Target, SH3 domain-binding glutamic acid-rich-like protein from Tenebrionidae: MVVKVYISRTSGDMEIKSRQQAVLQILDSKKIIHEVIDIAEEDNKEQKEFMQKNATSIGATAMEPNPVHSLPPQIFNDGEYCGDYDEFEMANENKDLDRFLKLVPEEVEIHTSTAEMKISSNQQEEINDT

Starting nanobody binder, numbered sequentially along the chain: QVQLVESGGGLVQPGGSLRLSCAASGRTFYYHSIHWVRQPPGKGLEWVSGINSSGDLTVYADSVEGRFTIIRDNDKKMVYLQMTSLKTEDTAVYYCAKNVKYDPDGNPEIPSEGQGTQVTVSS

Predicted structure:
């Protein structure tokens, strides 16, 4: 399970650049393992097509009020779509980021000793310590 | 798991109106865009409409723009599709989903989250 962040480093839209930076900074600060995929790179044409096909969030910027494709950044866990910047930020503000990133199951209750969001790796501590 | 339950389908005449409901349980509803997709008889799915998490951005397929309105009520965890000026071509099973996955041919896949609601437009 690898969190993947699709970005465009060559975007001329300052809102997109700011959103991309914010996502990556939050992931880094929370020490969440992730991979960055720059859709502007020639070698990433297939990854760009994957993002455009599978990222179904609805978003806009002042420069792109009616975008043809969902705007970067787009967040996936492997092949599973998580959401865009607005959804990521809302989940982070509600301390629900691990569930949003599909790092924990949607319905699993707290079994961890440290989860503020009631995120659970239900038997992780008991199995590993003993 | 997040559950999305569609309701409000039925039989209407061409030119009629109908409002579909999508009731959510769980947290993912609040954090995600919600979409309506539909499957006409004997055909693949087609995307109909979407609404962002806050509800301030809406998008529509060309075939329904001006006739359908998507609305969300985050306090009640509900999304609605208000349909007017219905045509026989709108006959389909309608699904709501937080994600729309596409197969290799570019067609949306049936959402695993709900059972859909049947809309039949017939004179």
């Amino acid at each position: 399970m690898v969190v993947k962040v699709y970005i465009s480093r060559t975007s001329g839209d300052m809102e997109i650049k700011s959103r991309q930076q914010a996502v990556l900074q939050i992931l880094d600060s929370k020490k969440i393992i992730h991979e960055v995929i720059d859709i502007a790179e020639e070698d990433n044409k297939e990854q760009k097509e994957f993002m455009q096909k599978n990222a179904t969030s609805i978003g806009a910027t002042a420069m792109e009020p009616n975008p043809v494709h969902s705007l970067p950044p787009q967040i996936f866990n492997d092949g599973e779509y998580c959401g865009d910047y607005d959804e990521f930020e809302m989940a982070n503000e509600n301390k629900d980021l691990d569930r949003f990133l599909k790092l924990v199951p949607e319905e699993v209750e707290i079994h961890t000793s440290t989860a503020e969001m009631k995120i659970s790796s239900n038997q992780q501590e008991e199995i590993n310590d003993t | 798991q997040v559950q999305l339950v569609e309701s409000g389908g039925g039989l209407v005449q061409p030119g009629g109106s109908l409002r579909l409901s999508c009731a959510a349980s769980g947290r993912t509803f609040y954090y995600h865009s919600i979409h309506w997709v539909r499957q006409p008889p004997g055909k693949g799915l087609e995307w109909v409409s979407g609404i962002n998490s806050s509800g301030d951005l809406t998008v529509y397929a060309d075939s329904v723009e001006g006739r359908f309105t998507i609305i969300r009520d985050n306090d009640k965890k509900m999304v609605y599709l208000q349909m007017t000026s219905l045509k026989t071509e709108d006959t389909a099973v309608y699904y709501c989903a937080k994600n729309v996955k596409y197969d290799p041919d570019g067609n949306p896949e049936i959402p695993s989250e709900g059972q859909g609601t049947q809309v039949t437009v017939s004179s």

However plausible, all structures and binding effects here are computed, not measured.

## Trial 1

What would you expect T28->R to do to binding strength, if anything?

Result: Weaken it, the prediction says. Binder T28 hydrogen-bonds to target loop residue E106 through both side chain and backbone. Arginine offers a complementary charge but yields no reliable pose, perhaps because it is too long. The starting sequence remains the working design.

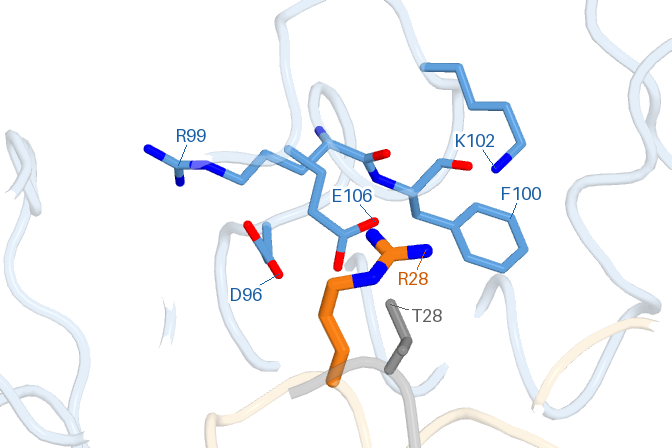
T28->R near target R99 and E106, with the old side chain gray, the new one orange and target residues blue. Throughout, dashed lines are the polar contacts of just the one model drawn; the text follows the consensus of the predictions, so the two can differ.

## Trial 2

Is complex formation favoured or disfavoured by R27->S + S53->K?

Result: Disfavoured, as modelled. Binder R27 forms a salt bridge with target D96, while binder S53 grazes target E87 and M90. The variant cannot be placed confidently and is dropped. Serine cannot make that bridge, but either replacement could be responsible.

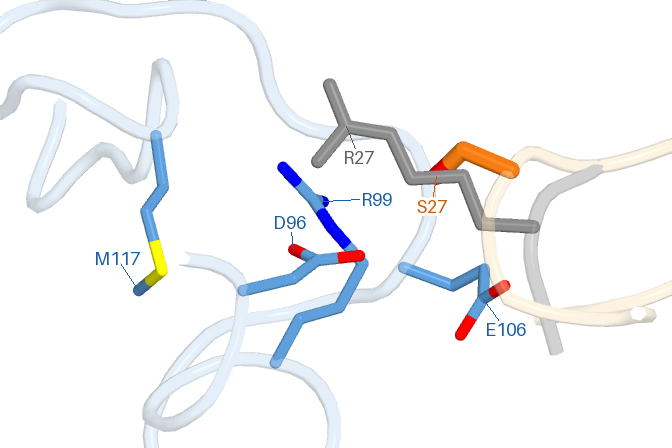
R27->S, overlaid on the earlier pose, near target D96 and R99.

## Trial 3

Does S33->H strengthen binding to the target?

Result: Yes, predicted binding strengthens. Serine contacts target I58 and E87; the larger histidine also reaches target S57 and hydrogen-bonds to D84. Binder H32 gains a hydrogen bond to target E87, and binder N99 bonds to the target backbone, plausibly outweighing contacts lost elsewhere. H33 joins the working design.

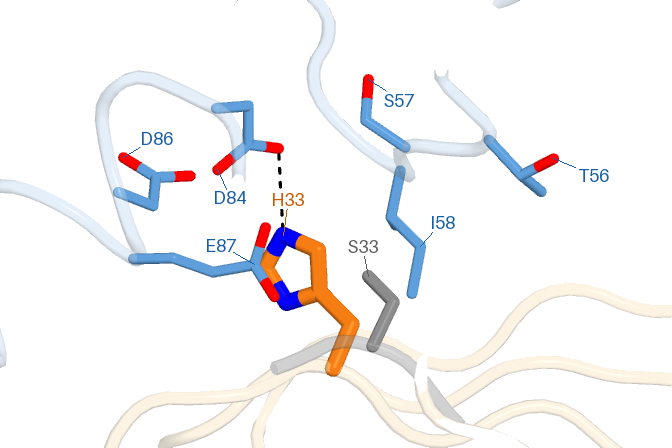
S33->H among target S57, I58, D84 and E87.

## Trial 4

How would you expect L57->Y to affect binding?

Result: Probably not at all, going by the prediction. Both side chains rest against target I58, so the aromatic ring finds no new partner. L57 stays.

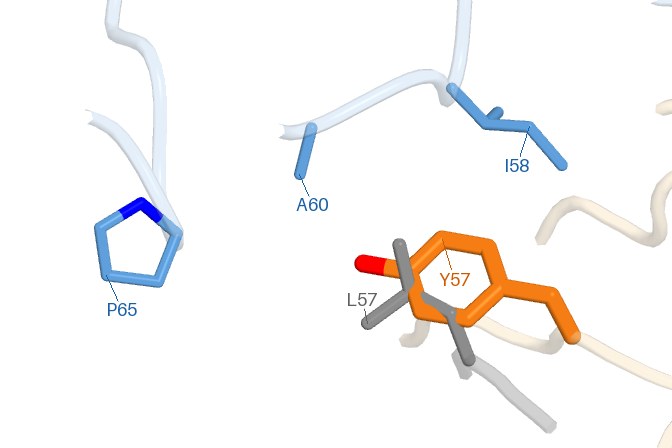
L57->Y beside target I58, A60 and P65.

## Trial 5

Does Y30->L + H33->S favour or disfavour the complex?

Result: It is predicted to disfavour it. Binder position 30 only brushes target M90 either way, while serine gives up the hydrogen bond to target D84. That suggests a cost at position 33, though the effects are not separated. Neither replacement is kept.

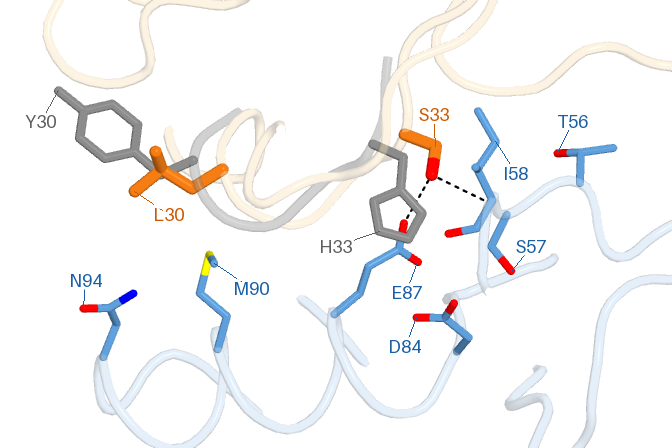
Y30->L + H33->S with target I58, D84, E87 and M90.

## Trial 6

Does H32->K make binding stronger?

Result: No, computed binding stays about the same. Histidine hydrogen-bonds to target E87 and lies against F100. Lysine makes a salt bridge with target E87 and bonds to the C82 backbone, but the pose shifts and binder N99 loses its hydrogen bonds. Gains and losses may cancel, and H32 stays.

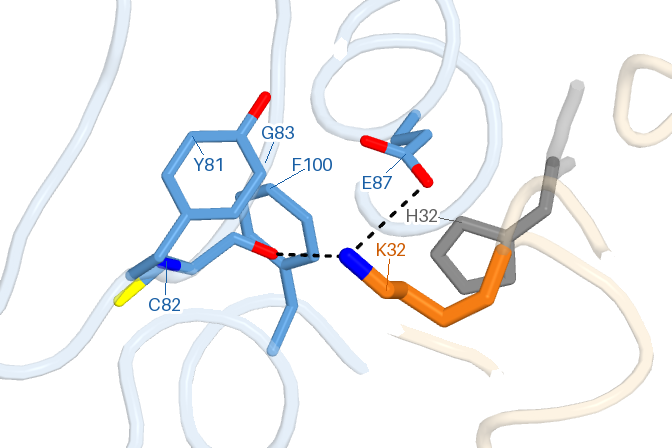
H32->K near target C82, E87 and F100.

## Trial 7

What, if anything, should Y30->I do to binding strength?

Result: Strengthen it greatly, according to the prediction. Tyrosine and the smaller, branched isoleucine both merely skim target M90, so the contacts do not explain the gain. I30 enters the working design.

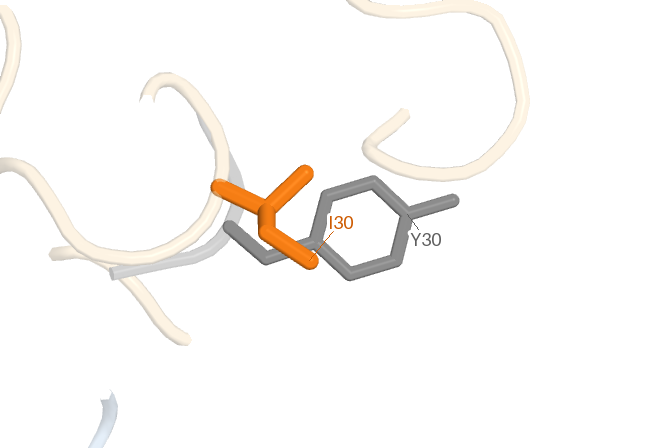
Y30->I, with no target residue close enough to draw.

## Trial 8

Is complex formation favoured or disfavoured by N99->D?

Result: Strongly disfavoured, as computed. Binder N99 hydrogen-bonds to the backbone of target N54 and T56. Aspartate still touches target Y81 but loses those bonds, probably because a carboxylate, unlike an amide, cannot donate them. N99 is retained.

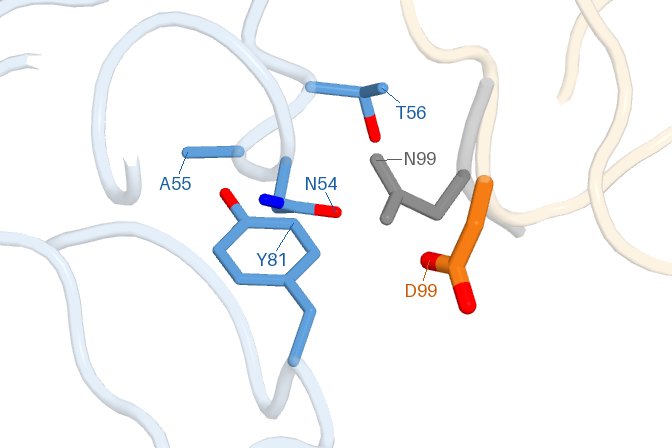
N99->D beside target N54, T56 and Y81.

## Trial 9

Does G26->P strengthen binding?

Result: No, modelled binding gets weaker. Proline presses on target E106, which glycine hardly reaches, but binder R27 and T28 lose their backbone hydrogen bonds to it. The rigid ring may distort the binder's loop. G26 stays.

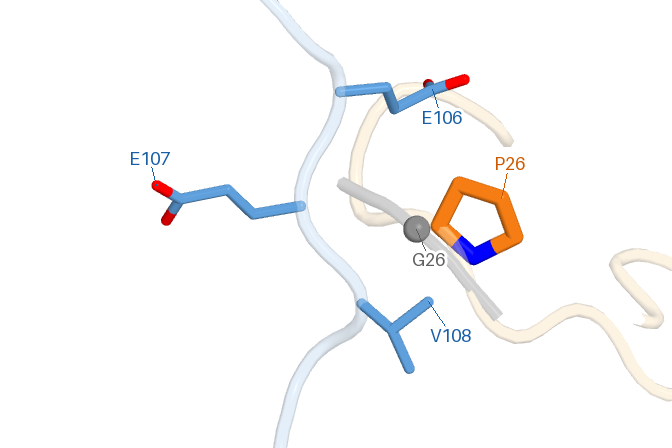
G26->P beside target E106, E107 and V108.

## Trial 10

What effect on binding would you expect from G26->D + H32->S?

Result: A large predicted weakening, with no dependable pose. Aspartate may be repelled by target E106 and E107, which glycine grazes, and serine may be too short to replace histidine against target E87 and F100. Neither cause is isolated, and both replacements are dropped.

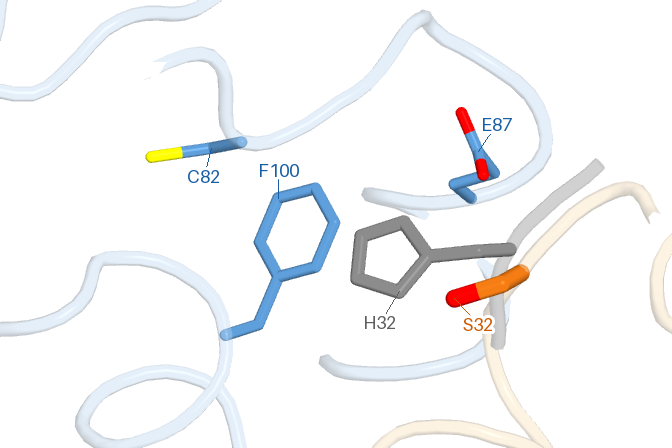
H32->S near target C82, E87 and F100.

## Trial 11

Is the complex favoured or disfavoured by H33->S alone?

Result: Heavily disfavoured in the prediction. Serine keeps contact with target S57, I58 and E87 but misses D84. Hydrogen bonds from binder H32 to target E87 and binder N99 to target N54 also go, suggesting that histidine supports a wider network in this design. H33 stays.

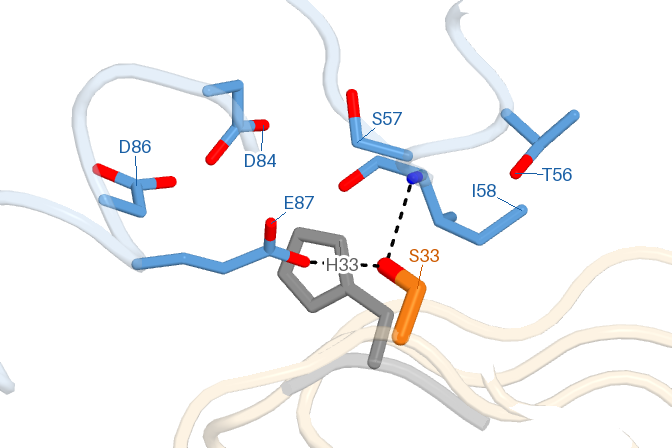
H33->S among target S57, I58, D84 and E87.

## Trial 12

Does Y31->P tighten binding?

Result: No, predicted binding gets much weaker. Binder Y31 lies across target helical residues M90, A91, N94 and D96, hydrogen-bonding to D96. Proline gives no trustworthy pose, plausibly because it lacks tyrosine's broad ring and hydroxyl. Y31 is retained.

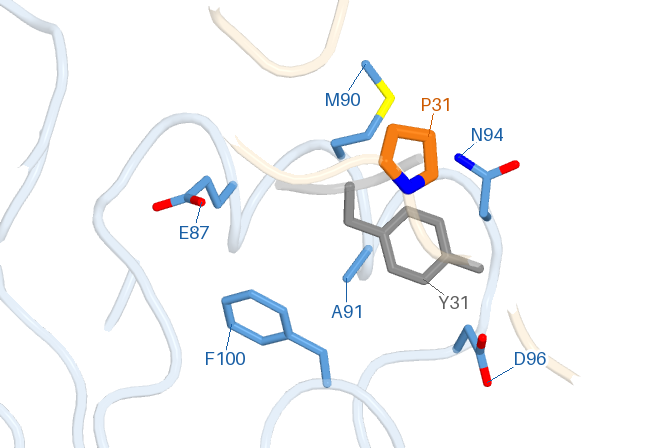
Y31->P, overlaid on the earlier pose, near target M90, A91, N94 and D96.

## Trial 13

What would you expect I30->K + S53->P to do to binding?

Result: Strengthen it, as modelled. Both old residues only brush target M90. Lysine now hydrogen-bonds to target N94, and proline's compact ring settles against target E87 and M90. Either or both may help, and the working design takes the pair.

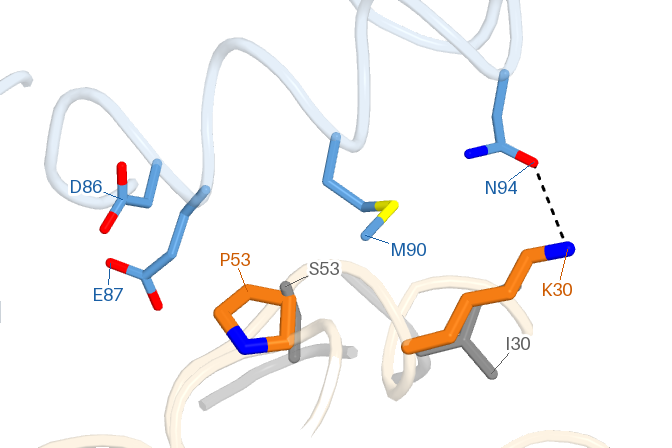
I30->K + S53->P with target E87, M90 and N94.

## Trial 14

Does Y102->E favour or disfavour complex formation?

Result: It is predicted to disfavour it sharply. Binder Y102 leans on target K53, and their backbones share a hydrogen bond. Glutamate might attract that lysine, yet no reliable pose emerges, suggesting that aromatic packing matters more here than charge. Y102 stays.

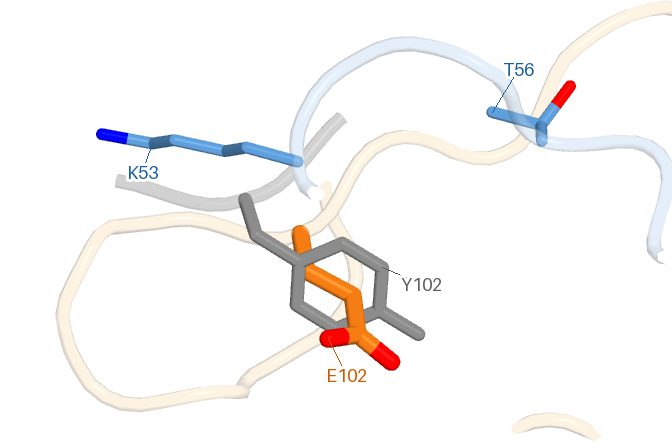
Y102->E beside target K53 and T56.

## Trial 15

Does T28->R + K101->W strengthen binding?

Result: No, computed binding is far weaker, and the binder's placement is uncertain. Binder T28 contacts target R99 and E106, whereas binder K101 scarcely meets target K53 and N54. T28->R was unfavourable alone, but the bulky tryptophan's share is unknown. Neither is kept.

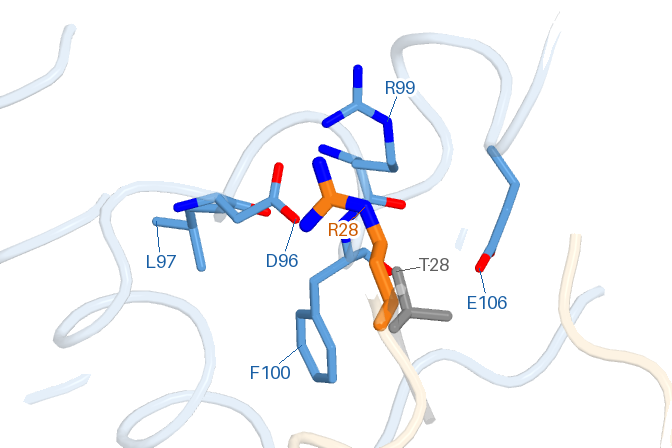
T28->R, overlaid on the earlier pose, near target R99 and E106.

## Trial 16

How would you expect Y31->K to change binding strength?

Result: It is predicted to weaken it greatly. Lysine could in principle pair with target D96, tyrosine's hydrogen-bond partner, but no convincing pose results. As with proline, the likely cost is losing the ring against target M90 and A91. Y31 stays.

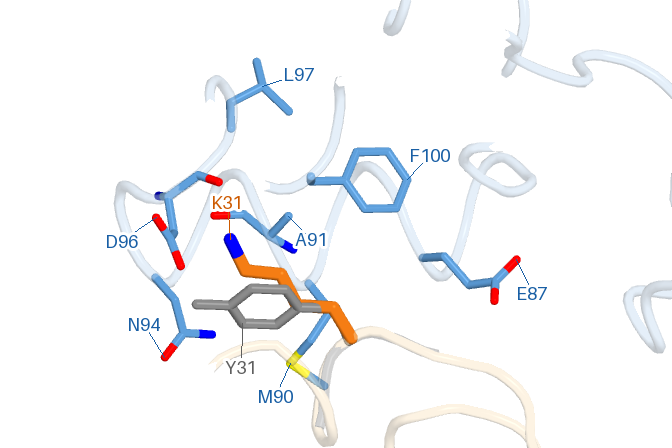
Y31->K, overlaid on the earlier pose, near target M90, A91 and D96.

## Trial 17

With binder K30 and P53 present, is the complex favoured or disfavoured by H33->S?

Result: Neither; predicted formation is about the same. Serine keeps only the backbone hydrogen bond to target E87, losing target S57, I58 and D84. Binder P53 gains contact with target D86, which may compensate, so histidine's value seems to depend on its surroundings. The working design keeps H33.

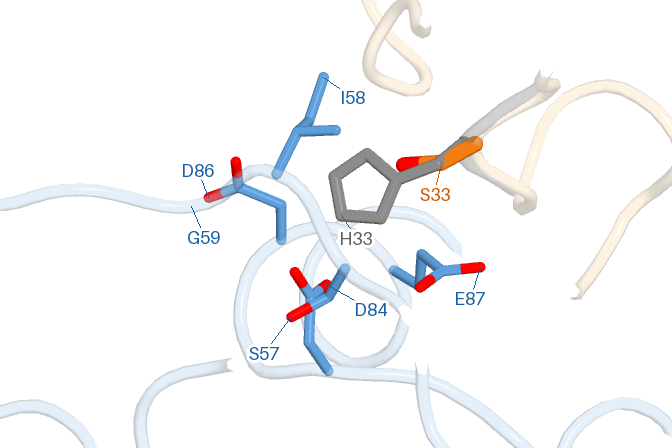
H33->S near target I58, D84, D86 and E87.

## What the predictions favour

The best design in this ranked series carries Y30->K + S33->H + S53->P and is predicted to bind far better than the start.

Its sequence: QVQLVESGGGLVQPGGSLRLSCAASGRTFKYHHIHWVRQPPGKGLEWVSGINPSGDLTVYADSVEGRFTIIRDNDKKMVYLQMTSLKTEDTAVYYCAKNVKYDPDGNPEIPSEGQGTQVTVSS

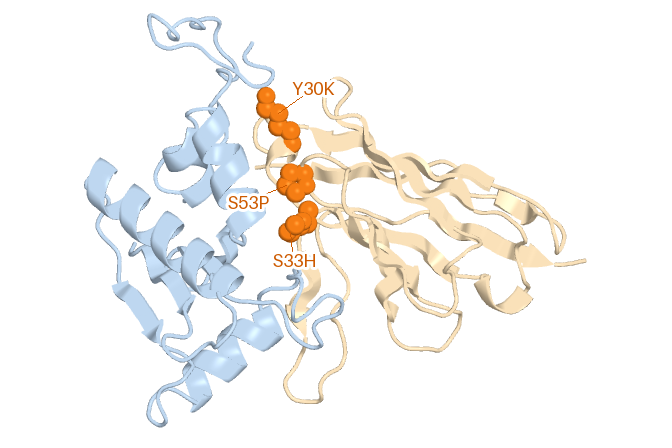
The final complex, with the target pale blue, the binder pale orange and side chains that differ from the start as orange spheres.

The predictions favour aromatic rings at binder positions 31 and 102, against the target's M90 helix and K53 respectively. They also favour compact hydrogen-bonding side chains: binder T28 at target E106, and the amide of binder N99 at the backbone of target N54 and T56. Flexible glycine suits binder position 26, and binder R27 may help by pairing with target D96.

Other binder positions allow more choice. Position 32 takes histidine or lysine facing target E87, and position 57 takes leucine or tyrosine against target I58. Histidine at 33 reaches target D84 and beats serine until binder K30 and P53 are present. At position 30, isoleucine far outperforms tyrosine, and lysine together with P53 does better still.

The predictions argue against proline at binder position 26 or 31, and against aspartate at 99. Above all, they discourage trading a close fit for a seemingly complementary charge, as in T28->R, Y31->K and Y102->E.